# Shaping a nanobody against a GIY-YIG domain protein

The target was a GIY-YIG domain-containing protein from Flavobacteriaceae, possibly a single domain of the full protein. The site combined a helix, neighboring strands and adjoining loops. Structures and changes in binding were all computed, not measured.

Target sequence: MYFVYVLQSLKDGRLYKGMAEDVEERLIQHNRGENRSTKGFLPWKLVYSKGFTSRLEAREYEKYLKSGVGREFLRRIV

Starting nanobody (VHH) sequence: QVQLQESGGGLVQPGGSLRLSCAASGFTFRRSLMSWVRQAPGEGREWVSTINYDGDLTYYADSVKGRFTIARDNVKNTLYLLMDSLKSDDTAVYYCARYDAGSNPTEYWGQGTQVTVSS

Residues were numbered sequentially along each chain, without an antibody numbering scheme. Initially, the binder's framework Trp47 and CDR2 Thr50 lay against target loop residues Leu10 and Pro43. Other CDR2 residues reached the helix, while CDR3 met the target's Lys45 on a strand. Each step was compared with the working design, the best one up to that point.

## CDR3 at the strands and CDR2 at the helix

The first step put tryptophan in place of Asn104 and isoleucine in place of Glu107, both in CDR3, and was predicted to weaken binding greatly. Asn104 had made no lasting contact, but Glu107 had formed a salt bridge with the target's Lys45. The variant could not be placed reliably on the target. Losing the charge pair was a plausible cause, though the bulky tryptophan could also have contributed.

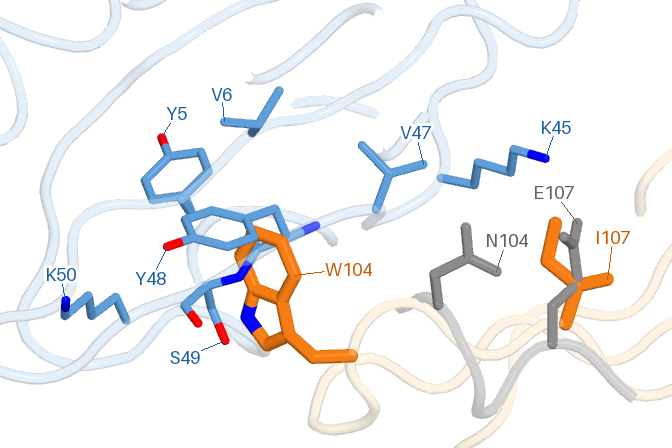
Trp104 and Ile107 (orange) replace Asn104 and Glu107 (gray) near target Lys45, Val47, Tyr48 and Ser49 (blue), with the variant laid onto the earlier pose. In every panel, a dashed line is a polar contact in that particular model; the text follows the consensus of the predictions, so the two can differ.

Phenylalanine in place of Tyr59 in CDR2, with valine in place of Asn104, left predicted binding about unchanged and was not kept. The ring still rested on target Leu42 and Pro43, but without its hydroxyl it lost a hydrogen bond to the backbone of target Asn31. Val104 only grazed target Ser49. Gains elsewhere, including a salt bridge from binder Arg31 to target Glu25, may have offset the loss.

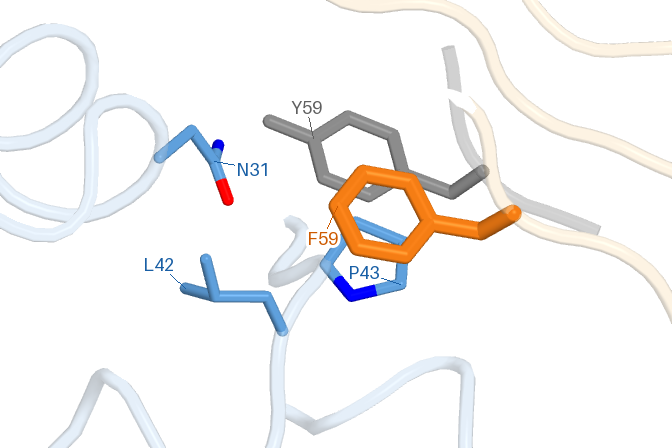
Phenylalanine in place of Tyr59, beside target Asn31, Leu42 and Pro43.

Isoleucine in place of Gly102 in CDR3 was expected to reduce affinity. The glycine had just brushed target Leu46, and the variant's position was uncertain. Glycine allows backbone shapes that a branched side chain resists, so the loop may have needed its flexibility or small size.

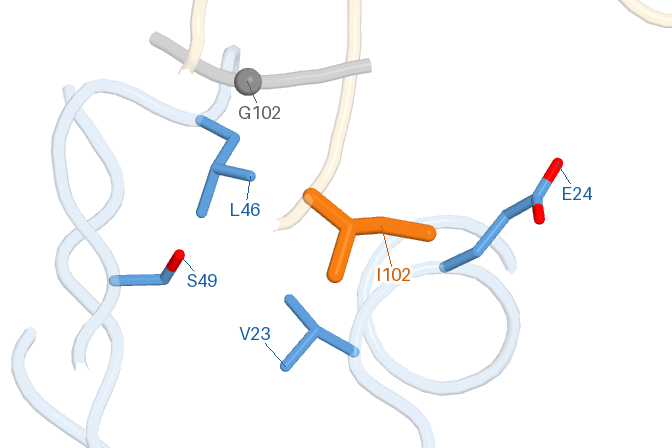
Isoleucine in place of Gly102, with target Val23, Glu24, Leu46 and Ser49.

Leucine in place of Tyr53 in CDR2 was predicted to strengthen binding and entered the working design. Both side chains lay against Ile28 on the target helix, so the contacts did not explain the gain. A compact aliphatic group may simply have fitted there more easily.

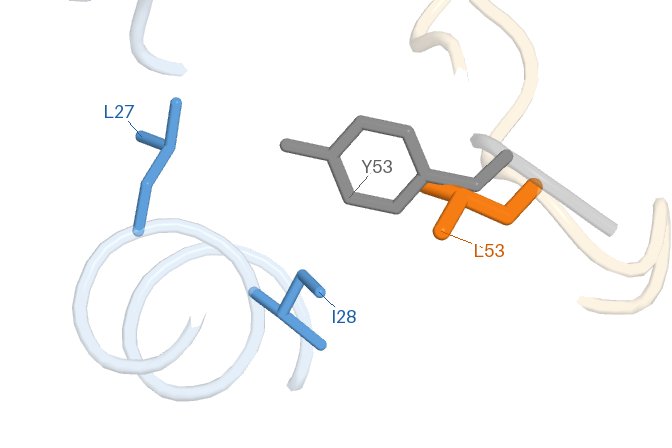
Leucine in place of Tyr53, near target Leu27 and Ile28.

## CDR3 near target Lys45 and Leu46

Methionine in place of the binder's Asp100 was strongly disfavored by the calculation. The aspartate had made only glancing contact with target Leu46, yet the variant had no dependable binding arrangement. So faint a contact could not account for so large an effect.

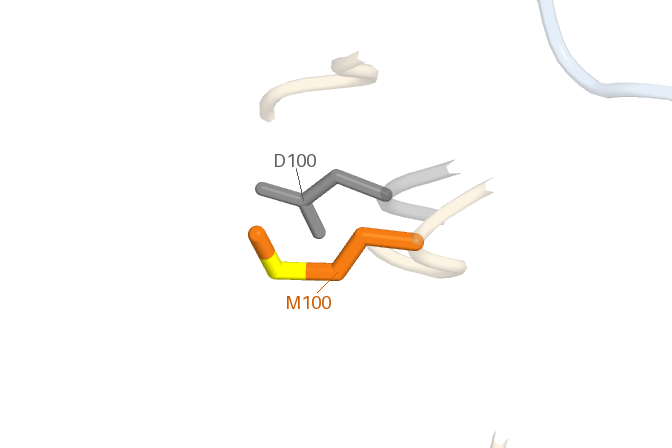
Methionine in place of Asp100, with no target residue near enough to draw.

Isoleucine in place of Asp100 was likewise predicted to be very harmful. Again, a marginal contact with target Leu46 gave way to an uncertain placement. Neither a flexible nor a branched hydrophobic residue suited this position in this background, perhaps because aspartate helped shape the loop.

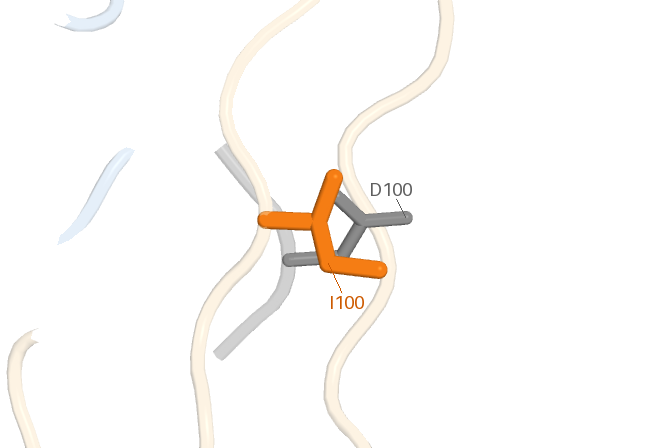
Isoleucine in place of Asp100, with no target residue within drawing range.

With lysine in place of the binder's Glu107, affinity was expected to fall sharply. The glutamate had paired with target Lys45, and no reliable complex emerged without it. This single mutation probably turned attraction into repulsion, consistent with the idea that the salt bridge mattered in the first step.

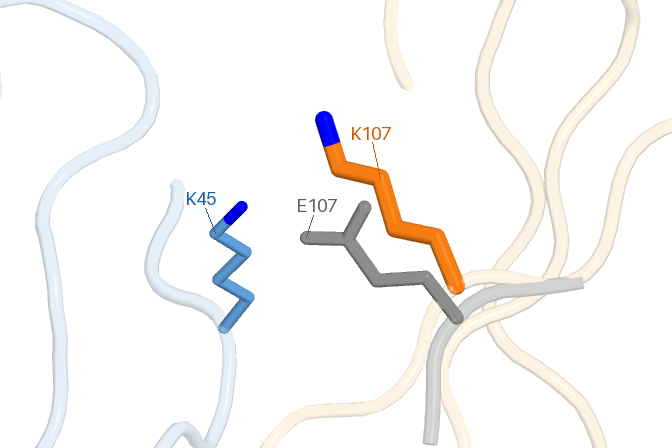
Lysine in place of Glu107, near target Lys45, with the variant laid onto the earlier pose.

The next step combined methionine in place of Asp100 with tyrosine in place of Ser103 and was predicted to weaken binding greatly. The original CDR3 residues had lightly touched target Leu46 and Ser49, respectively, and the variant could not be positioned with confidence. Tyrosine did not rescue the methionine, and its own effect remained unknown.

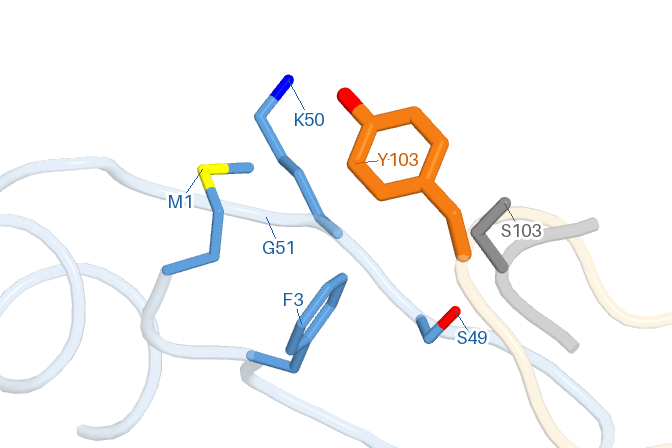
Tyrosine in place of Ser103, near target Met1, Phe3, Ser49 and Lys50.

## Between the target helix and its neighboring surfaces

In CDR2, tryptophan in place of Asp54 and valine in place of Tyr59 were heavily disfavored by the calculation. Asp54 had only skimmed target Arg32, whereas Tyr59 had linked target Asn31 with Leu42 and Pro43. The variant's placement was unresolved. Valine probably lacked the reach of the ring that phenylalanine had preserved, although the tryptophan could have shared the blame.

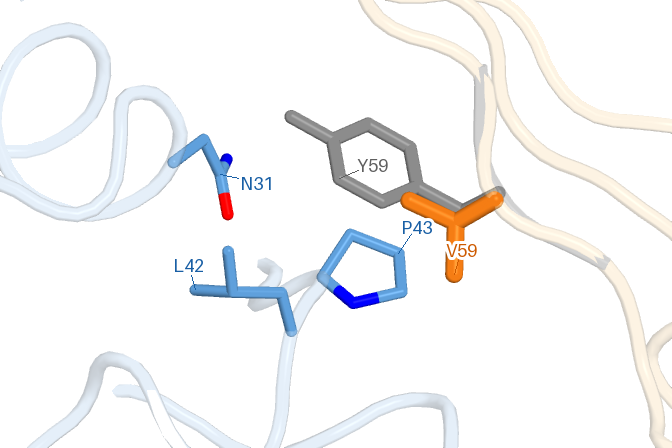
Valine in place of Tyr59, near target Asn31, Leu42 and Pro43, with the variant laid onto the earlier pose.

Methionine in place of Asn52 in CDR2, together with methionine in place of Asp100, was expected to enhance affinity, and both were kept. Asn52 had lacked a stable contact, but Met52 lay against target Ile28 and Asn31. Met100 now reached target Glu24, Leu27 and Leu46. Binder Leu33 also met target Asn31, while binder Trp47 lost touch with target Lys11.

Met100 alone had been strongly disfavored in this same background, so its effect depended on context. Met52 may have seated the binder against the helix in a way that brought the other flexible, nonpolar side chain within reach of the target's leucines.

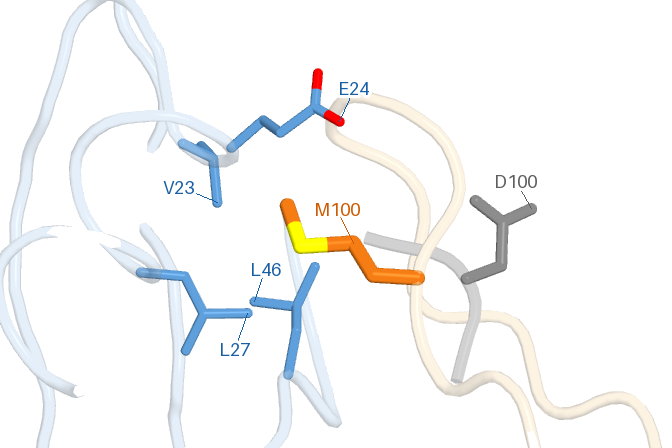
Methionine in place of Asp100, with target Val23, Glu24, Leu27 and Leu46.

Arginine in place of Gly102 and asparagine in place of Pro105, both in CDR3, were predicted to be very harmful. Proline had rested along target Leu46, Val47 and Tyr48, whereas asparagine held no consistent contact. Arginine merely traded a faint touch on target Glu24 for one on Leu46, and binder Met52 lost target Ile28. Removing proline's nonpolar ring probably hurt, but replacing Gly102 had also been unfavorable before.

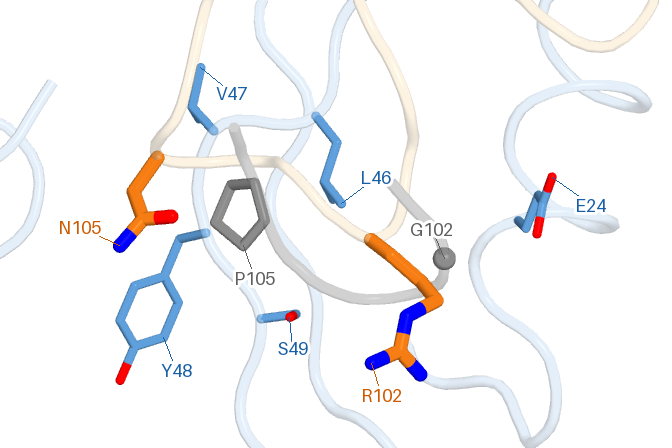
Arginine in place of Gly102 and asparagine in place of Pro105, with target Glu24, Leu46, Val47 and Tyr48.

Isoleucine in place of Ser103, with glutamine in place of Glu107, was predicted to weaken binding. By now, binder Ser103 touched target Phe3 and Val23 and made a backbone hydrogen bond to Ser49, all of which isoleucine preserved. Glutamine still met target Lys45, but a hydrogen bond replaced the salt bridge. The lost charge was the likelier cause, though the mutations were not separated.

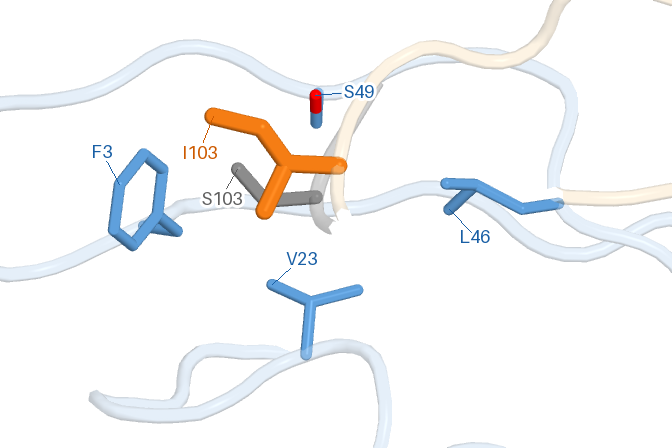
Isoleucine in place of Ser103, among target Phe3, Val23, Leu46 and Ser49.

The calculation favored phenylalanine in place of Tyr99 in CDR3, and it joined the working design. Tyrosine had contacted target Leu10 and Lys45, while phenylalanine retained only Lys45 in this model. The contacts did not explain the improvement. Possibly the hydroxyl had been costly to bury without a hydrogen-bonding partner.

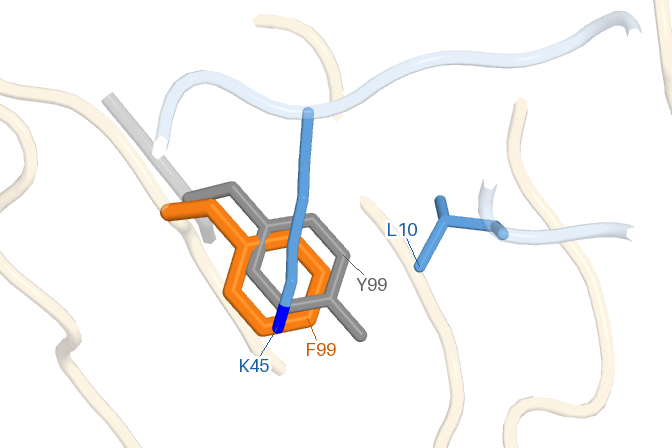
Phenylalanine in place of Tyr99, beside target Leu10 and Lys45.

Tyrosine in place of Phe99 and aspartate in place of Met100 restored the starting residues and were expected to reduce affinity. Tyrosine regained target Leu10, but aspartate only grazed Leu46, where methionine had spanned target Val23, Glu24, Leu27 and Leu46. Binder Ser103 also lost its hold on target Phe3, Val23 and Ser49. Met100 may therefore have supported the surrounding loop, although undoing the favorable Phe99 mutation probably contributed too.

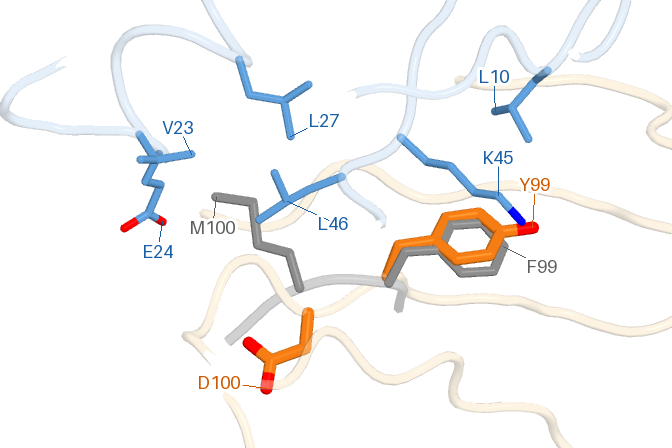
Aspartate in place of Met100 and tyrosine in place of Phe99, with target Leu10, Val23, Glu24, Leu27, Lys45 and Leu46.

## The helix face from Glu24 to Arg32

Isoleucine in place of Gly55 in CDR2 and leucine in place of Ala101 in CDR3 were predicted to be helpful and were carried forward. Neither small residue had kept steady contact. Ile55 now lay against target Arg32, and Leu101 against target Glu24 and Leu27, plausibly using the nonpolar stems of the charged side chains as well as the leucine.

Binder Arg31 gained a salt bridge with target Glu24, and binder Leu33 met target Lys45. In exchange, binder Asp54 approached the like-charged Glu24, Leu53 left target Ile28, and Met100 left target Val23 and Glu24. Neither mutation could be credited alone.

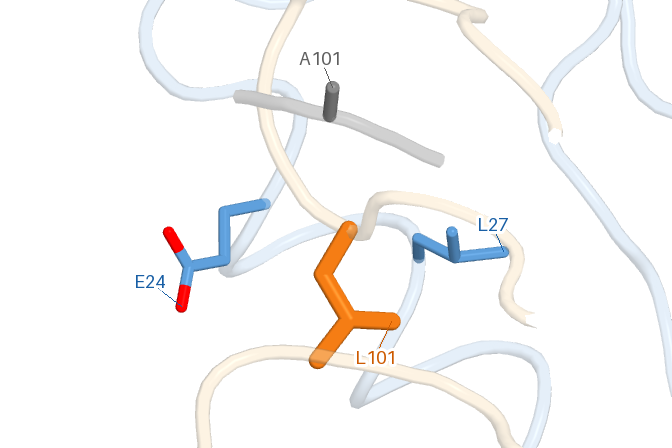
Leucine in place of Ala101, near target Glu24 and Leu27, with the old binder laid onto the new pose.

Asparagine in place of the binder's Met52 was predicted to weaken binding, so methionine stayed. The shorter, polar side chain scarcely reached target Ile28, whereas methionine had covered both Ile28 and Asn31. Binder Leu33 also lost target Lys45. This single reversion supported a contribution from Met52 itself, probably through nonpolar contact with the helix.

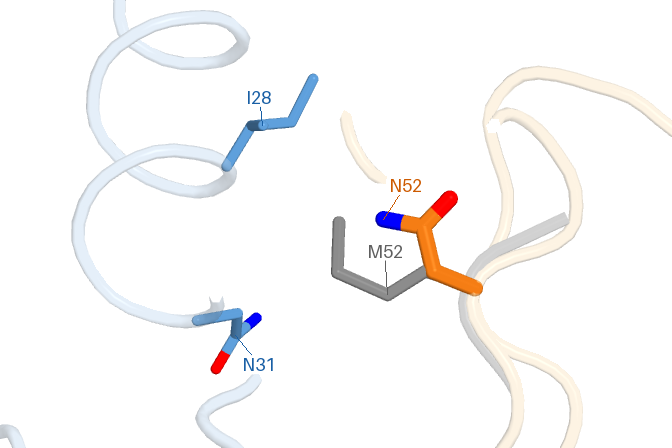
Asparagine in place of Met52, beside target Ile28 and Asn31.

## The whole interface

The best design carried Met52, Leu53, Ile55, Phe99, Met100 and Leu101, and its predicted binding was far better than that of the starting nanobody. Its interface was modelled with confidence.

Final sequence: QVQLQESGGGLVQPGGSLRLSCAASGFTFRRSLMSWVRQAPGEGREWVSTIMLDIDLTYYADSVKGRFTIARDNVKNTLYLLMDSLKSDDTAVYYCARFMLGSNPTEYWGQGTQVTVSS

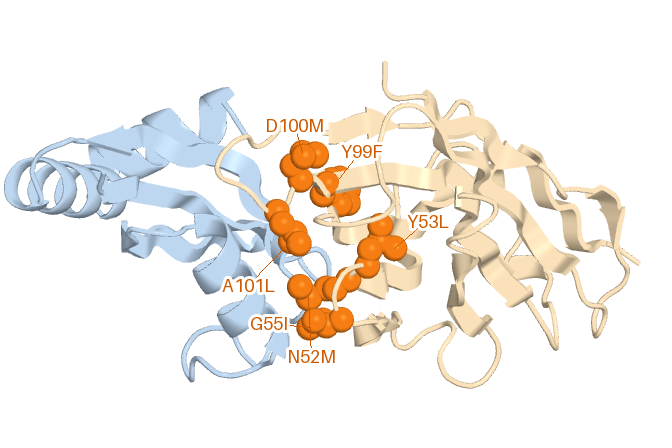
The final complex, with the target pale blue, the binder pale orange and the side chains that differ from the start as orange spheres.

Along the target helix, the predictions favored nonpolar binder side chains with enough reach: Met52 against Ile28 and Asn31 and, as a pair, Ile55 against Arg32 and Leu101 against Glu24 and Leu27. They preferred leucine to tyrosine at binder position 53 and favored methionine at 100 only in a suitable context, though neither was among the final model's main contacts.

Over the target loops and strands, the favored design relied on rings. Binder Trp47 covered Leu10, Lys11 and Pro43, Tyr59 met Asn31, Leu42 and Pro43, and Pro105 lay along Leu46 to Tyr48. Phe99 touched both target Leu10 and Lys45 in the final model. Charge pairs completed the site, with binder Arg31 opposite target Glu24 and, better supported by the mutations, binder Glu107 opposite target Lys45.

The predictions argued against removing or reversing the negative charge at binder position 107, putting a large residue at Gly102, or making position 100 hydrophobic without supporting changes. They also disfavored losing the rings of Tyr59 or Pro105, although those losses were tested only alongside other mutations.